The target is the putative RelE-like toxin protein of Escherichia coli.

Target sequence: MRYQVKFREDALKEWQKLDKAIQQQFAKKLKKCCDNPHIPSAKLRGIKDCYKIKLRASGFRLVYQVIDEQLIIAVVAVGKRERSDVYNLASERMR

Starting minibinder sequence: DEEDDDGEGGKGEDTRIMKEFEKIKKSLGPKQYKKAKKIIQKMAMEVYMKSGGSDRTKKHFENMDADFALIIIYLNNSEAAKLALKEIKKLQ

A model of the two together, with the target as the first chain:
Amino acid sequence: MRYQVKFREDALKEWQKLDKAIQQQFAKKLKKCCDNPHIPSAKLRGIKDCYKIKLRASGFRLVYQVIDEQLIIAVVAVGKRERSDVYNLASERMR
Amino acid sequence: DEEDDDGEGGKGEDTRIMKEFEKIKKSLGPKQYKKAKKIIQKMAMEVYMKSGGSDRTKKHFENMDADFALIIIYLNNSEAAKLALKEIKKLQ
Repeated sequence: MRYQVKFREDALKEWQKLDKAIQQQFAKKLKKCCDNPHIPSAKLRGIKDCYKIKLRASGFRLVYQVIDEQLIIAVVAVGKRERSDVYNLASERMR
Repeated sequence: DEEDDDGEGGKGEDTRIMKEFEKIKKSLGPKQYKKAKKIIQKMAMEVYMKSGGSDRTKKHFENMDADFALIIIYLNNSEAAKLALKEIKKLQ
């Protein structure tokens, strides 16, 4: 069972601002998630069906939502970790 | 306590498509690059939207960087990504 990757409009704009190297690192991790996006250690508390992807060396974070009924991974937000904005943005966007 | 860094360890088939695109880009002149970009953007839109979608989404693809468009193809259909590279190689 394989999931398709979609982007919320805000996340699409955020992704396009990323350096190409960061985009490729996230792409590799998202590709792996397409086979099994339910990764318990990555699950976010307080945001239903959302998970995080971390790039520790660069400090970037990505939040995706799993929509099992449609087999979709929806990218909700992407940005730098040290500002905590990505998780707050994801929470607001998922209201 | 969380270690999830993949910057240097990304190897194998999943990174090959992006490396191959970089090589092709270096061999293309500006006119051929514009043609390659349009091909990749169109294919990304088709893979992403599966024969349909909103006008706002279509505009994003028409203005999308070629590298990101190829990533969208790769994420959603690896065979389509290989086909995209085969098509733009014809412009070399």

All structures and binding effects here are computed rather than measured, and may be mistaken.

The first step, Tyr48→Phe in binder helix 2, is strongly disfavored by the calculation. The ring still lies against target Lys6, but the hydrogen bond to the backbone of target Phe7 disappears and the binder shifts. The hydroxyl therefore seems to help fix the pose.

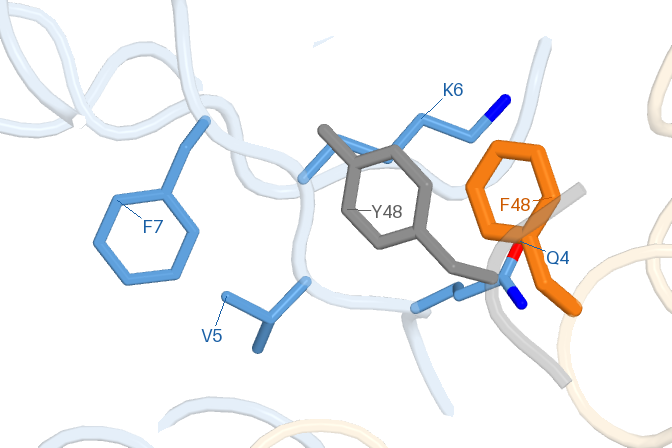
Tyr48→Phe beside target Gln4, Lys6 and Phe7, with the old side chain gray, the new one orange and target residues blue. Throughout, dashed lines are the polar contacts of just the one model drawn; a bond that most other predictions lack is treated as absent in the text.

Glu2→Asp + Lys11→Asp + Asp14→Ile + His60→Asp is predicted to be neutral, so the start remains the running best. Binder Asp2 preserves a salt bridge to target Arg56, while Asp60 replaces a hydrogen bond to target Glu9 with a like-charge encounter. New contacts from the binder's N-terminal loop may offset that repulsion.

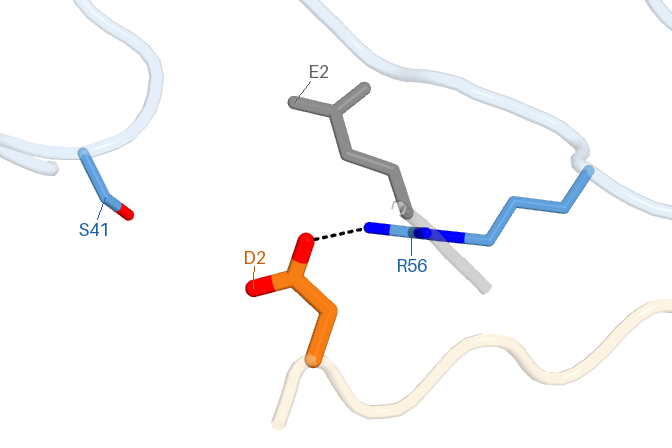
Glu2→Asp near target Ser41 and Arg56, with the old binder laid onto the new pose.

With Asp4→Ser + Leu75→Trp + Asn76→Tyr + Ser78→Glu, the design is predicted to bind much more weakly. Binder Trp75 still occupies the patch around target Val5, Ala27 and Leu30, but the pose moves and binder Tyr48 loses its hydrogen bonds. Extra bulk in helix 4 may be responsible, although polar links to target Lys29 and Lys31 also vanish.

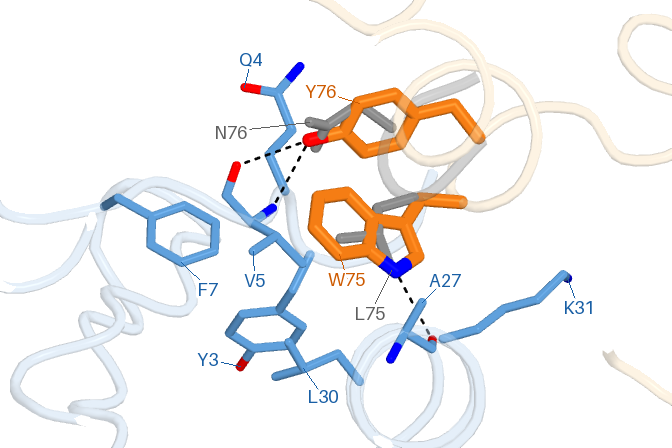
Leu75→Trp + Asn76→Tyr among target Gln4, Val5, Phe7, Ala27, Leu30 and Lys31.

Asp5→Leu + Gly7→Thr + Arg56→Tyr + Leu75→Asn is predicted to be highly deleterious. The binder cannot be placed reliably, so its new contacts are unknown. A polar amide at position 75 plausibly suits the nonpolar patch poorly.

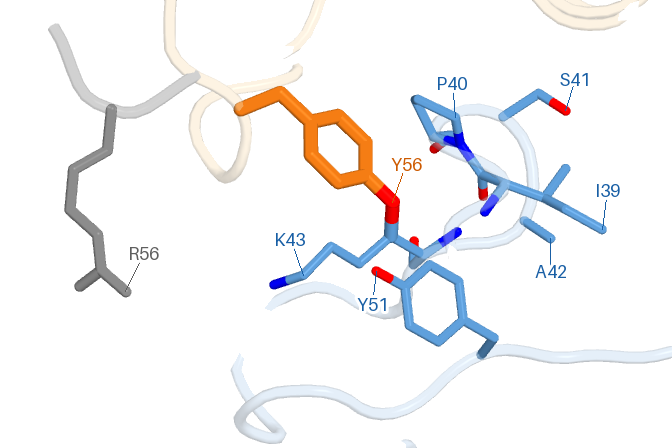
Arg56→Tyr with target Ile39, Pro40 and Tyr51, the old binder superposed on the new pose.

The calculation strongly disfavors nothing less than the whole of the next change, or so a grouped test must be read.

Glu2→Asp + Gly10→Asp + Met49→Asp + Asn76→Gln is heavily disfavored by the calculation. Binder Gln76 retains the hydrogen bond to the backbone of target Val5, but loses asparagine's packing and its backbone bond to target Gln4. The longer amide may fit this strand badly, though its effect is not isolated.

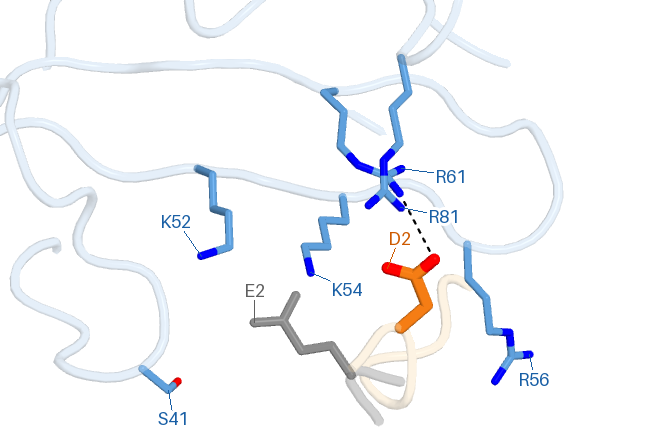
Glu2→Asp near target Lys54, Arg56 and Arg61.

Thr15→Trp + Asn76→His gives a design predicted to bind far more weakly. Binder Trp15 gains contact with target Gln24 and Lys28, while His76 keeps both hydrogen bonds but no longer rests against target Gln4 and Val5. The pose shifts, and either larger side chain could be the cause.

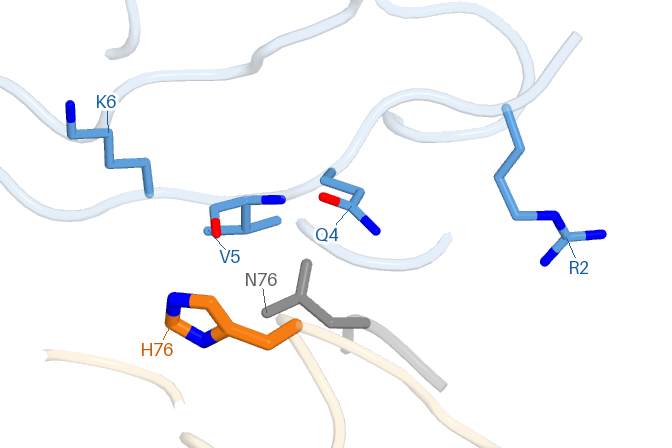
Asn76→His beside target Arg2, Gln4, Val5 and Lys6.

For Arg16→Lys + Leu75→Ile, the predicted effect is severely deleterious. Binder position 16 has no stable target contact before or after, which points to Ile75. It retains target Val5, Ala27 and Leu30 but loses Lys31, suggesting that shape matters here as well as hydrophobicity.

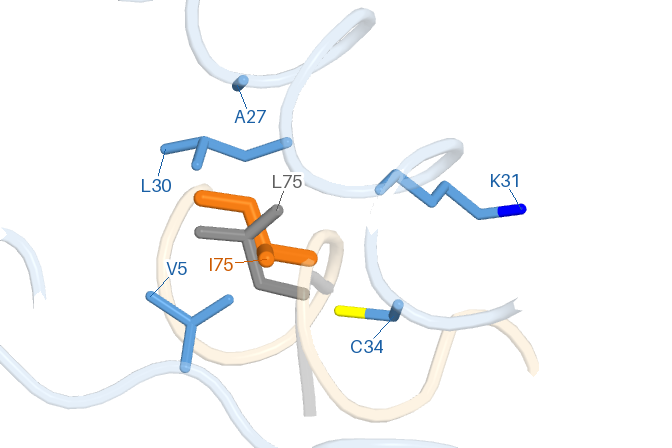
Leu75→Ile among target Val5, Ala27, Leu30 and Lys31.

Met18→Tyr + Phe68→Tyr is strongly disfavored by the calculation. Binder position 18 still touches target Gln24, but the ring at 68 leaves target Phe7, Leu12, Trp15 and Gln16 for Lys20 and Gln23. A hydroxyl at the ring's tip may be hard to accommodate in that largely nonpolar site.

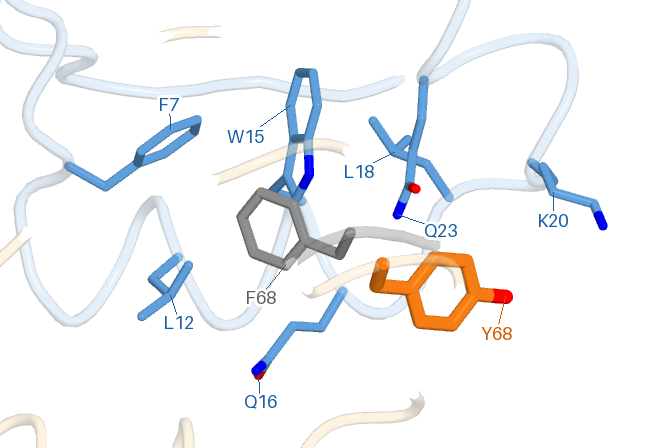
Phe68→Tyr with target Phe7, Leu12, Trp15, Lys20 and Gln23.

Asp5→Glu + Arg56→Leu is predicted to be beneficial and becomes the running best. Binder position 56 trades a salt bridge with target Glu9 for packing against target Leu12, while position 5 still only grazes target Lys29. Covering nonpolar surface may be worth more here than an ion pair that competes with water.

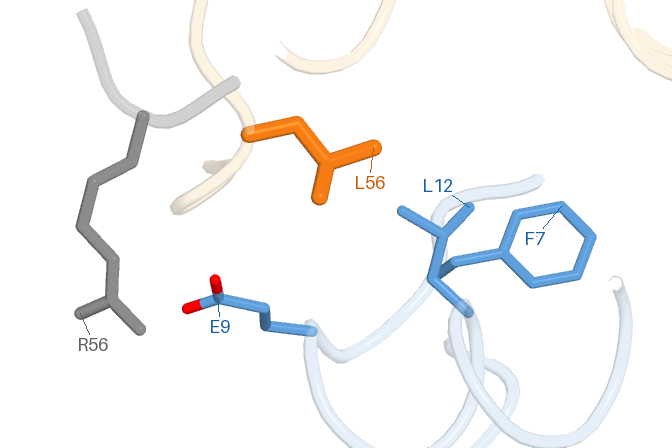
Arg56→Leu near target Phe7, Glu9 and Leu12, with the old binder laid onto the new pose.

On this background, Asp55→Tyr is predicted to be neutral and is not kept. Aspartate scarcely reaches the target, whereas tyrosine lies against target Lys6, Phe7, Arg8 and Ala74. The contacts do not explain why this brings no gain.

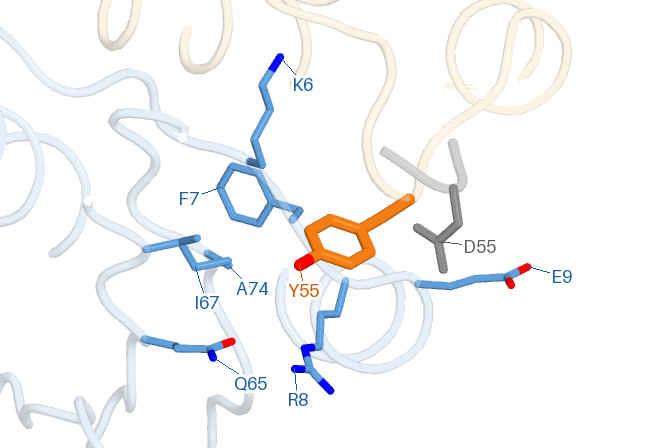
Asp55→Tyr beside target Lys6, Phe7, Arg8 and Ala74.

The Asp6→Ala + Leu75→Arg variant is predicted to bind much more weakly, and no dependable pose emerges. Binder Asp6 has no persistent contact in the running best, so the likelier cause is the charge placed at 75, by the nonpolar patch and target Lys31.

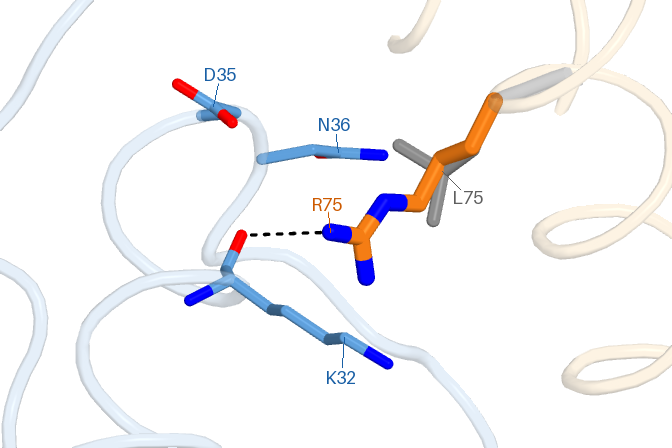
Leu75→Arg with target Lys32, Asp35 and Asn36, the old binder superposed on the new pose.

Met18→Thr + Ser51→Glu leaves predicted binding about the same and is set aside. Binder Thr18 touches target Gln24 as methionine does, and Glu51 gives up a hydrogen bond to target Lys6. Neither original side chain appears essential.

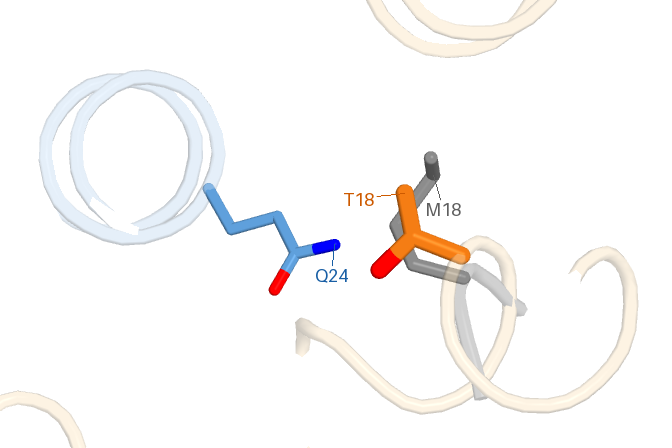
Met18→Thr beside target Gln24.

Ser51→Arg + Gly52→Glu + Ile71→Tyr + Asn76→Tyr is predicted to be highly deleterious. Binder Arg51 adds hydrogen bonds to the target backbone, but Tyr71 moves from target Trp15 and Gln23 toward Gln24, and binder Tyr76 loses the bonds to target Gln4 and Val5. The losses along helix 4 probably outweigh the gains.

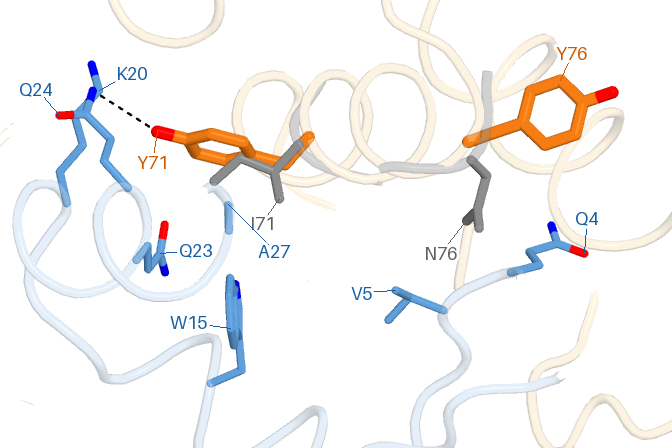
Ile71→Tyr + Asn76→Tyr with target Gln4, Val5, Trp15, Gln24 and Ala27.

With Asp14→Leu + Asp55→Tyr + Asp67→Asn + Tyr74→Trp, the design is predicted to bind more tightly and becomes the running best. Binder Leu14 loses a salt bridge to target Lys28 but packs against both it and Gln24. Binder Trp74 extends from target Lys31 to Ala27 and Lys28, while binder Asn67 stays against target Lys20. Nonpolar side chains may suit the hydrocarbon stems of Lys28 and Lys31. Binder Tyr55 repeats contacts that are neutral alone, so the gain probably needs at least one of the other mutations.

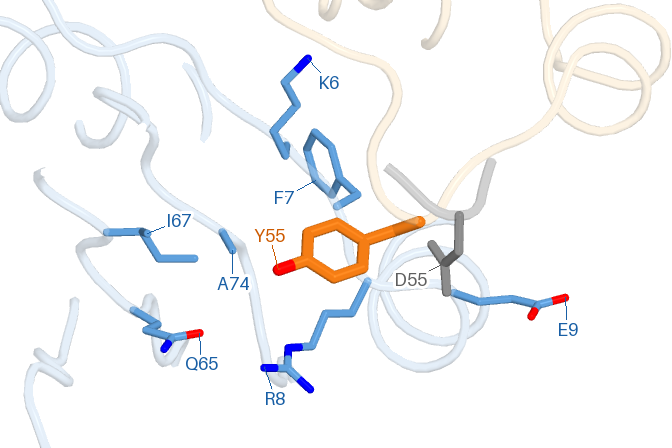
Asp55→Tyr with target Lys6, Phe7, Arg8 and Ala74.

Phe68→Thr is slightly favored by the calculation and is carried forward. Threonine keeps target Trp15 and Gln16 but releases Phe7 and Leu12. Binder Met64 now reaches target Leu12, and the backbone of binder Asp65 bonds to target Gln16. The smaller residue may let the neighboring loop settle closer.

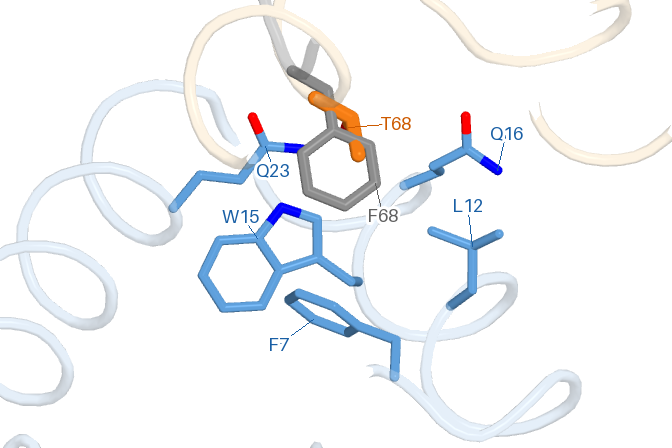
Phe68→Thr among target Phe7, Leu12, Trp15 and Gln16.

The step Asp4→Gln + Asp6→His + Gly9→Val + Thr68→His is predicted to be deleterious. Binder His68 regains target Phe7 and Leu12 and hydrogen-bonds to target Trp15, but binder Asp65 loses its bond. Binder His6 also drops the bonds that aspartate now makes to the backbone of target Arg56, Ala57 and Ser58. Either loss could contribute.

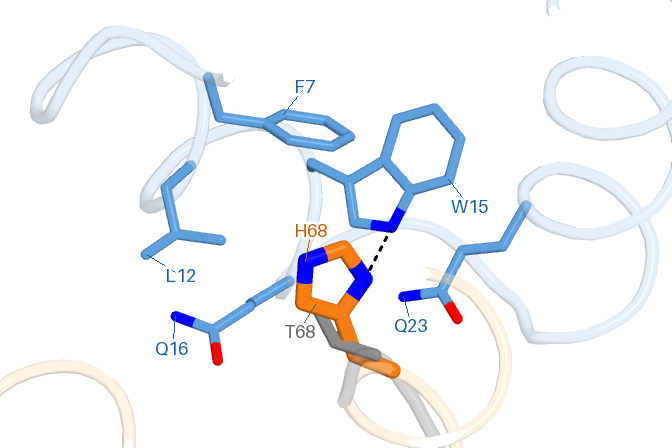
Thr68→His among target Phe7, Leu12, Trp15 and Gln16.

Ser51→Asn is neither favored nor disfavored by the calculation, and serine stays. Asparagine loses the hydrogen bond to target Lys6 and only brushes target Gln4, again suggesting that this bond is dispensable.

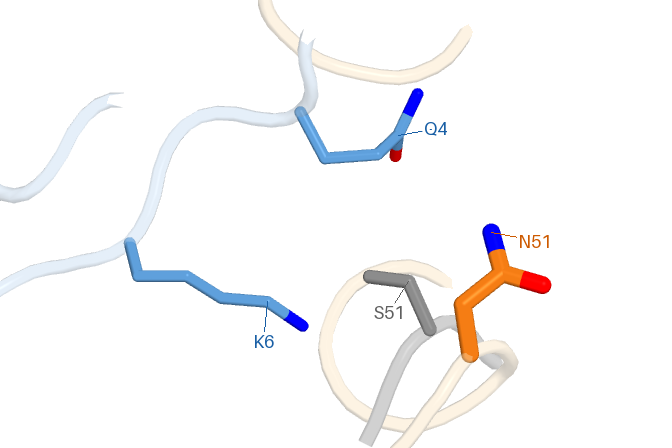
Ser51→Asn beside target Gln4 and Lys6.

Asp6→Gln + Gly52→Glu + Ile72→Met + Leu75→Pro is predicted to be neutral and is not adopted. Binder Met72 keeps target Phe7, and binder Glu52 reaches target Gln70. Binder Gln6 leaves the target loop, and Pro75 loses target Val5, Ala27 and Leu30 as the pose shifts. Given the other results at 75, the contacts do not explain this tolerance.

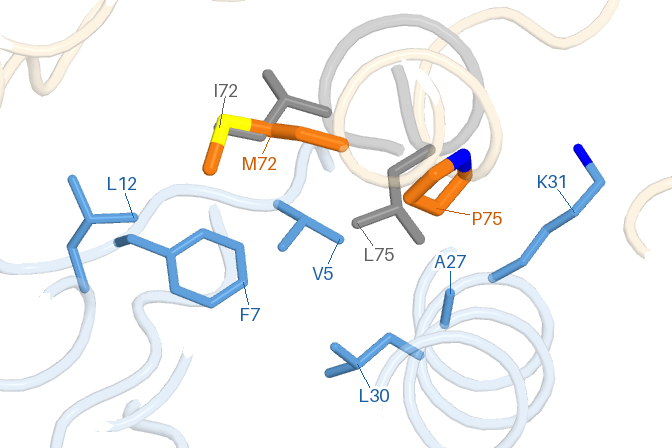
Leu75→Pro + Ile72→Met with target Val5, Phe7, Ala27, Leu30 and Lys31.

The overall best design carries Asp5→Glu + Asp14→Leu + Asp55→Tyr + Arg56→Leu + Asp67→Asn + Phe68→Thr + Tyr74→Trp. The calculation strongly favors it over the start and models its interface with confidence.

Final sequence: DEEDEDGEGGKGELTRIMKEFEKIKKSLGPKQYKKAKKIIQKMAMEVYMKSGGSYLTKKHFENMDANTALIIIWLNNSEAAKLALKEIKKLQ

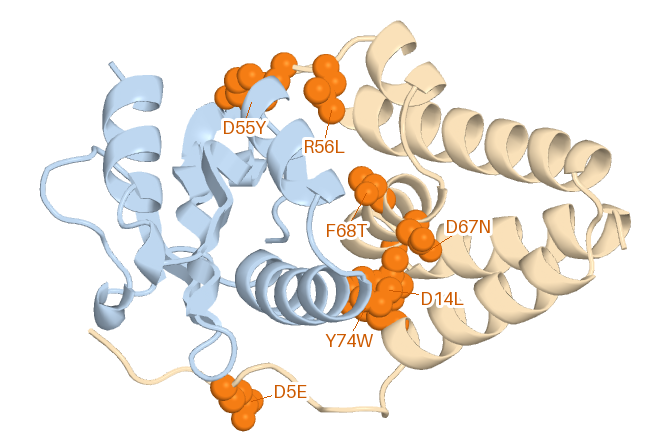
The final complex, with the target pale blue, the binder pale orange and side chains that differ from the start as orange spheres.

Against this target, the predictions favor precise hydrogen bonding to the strand from Gln4 to Phe7, supplied by binder Tyr48 and Asn76. Around it they favor nonpolar packing: binder Leu75 on target Val5, Ala27 and Leu30, binder Ile71 by target Trp15, and binder Leu56 on target Leu12. Binder Leu14 and Trp74 cover target Lys28, although all these packing preferences rest on combined mutations. Threonine has a small edge at binder position 68, while position 51 is tolerant and extra contact at 55 is not enough alone. The predictions argue against removing the Tyr48 hydroxyl and, from grouped mutations, against enlarging Asn76 or placing tyrosine at 68 or 71. Replacing Leu75 is also risky, with only the proline-containing variant escaping a large predicted penalty.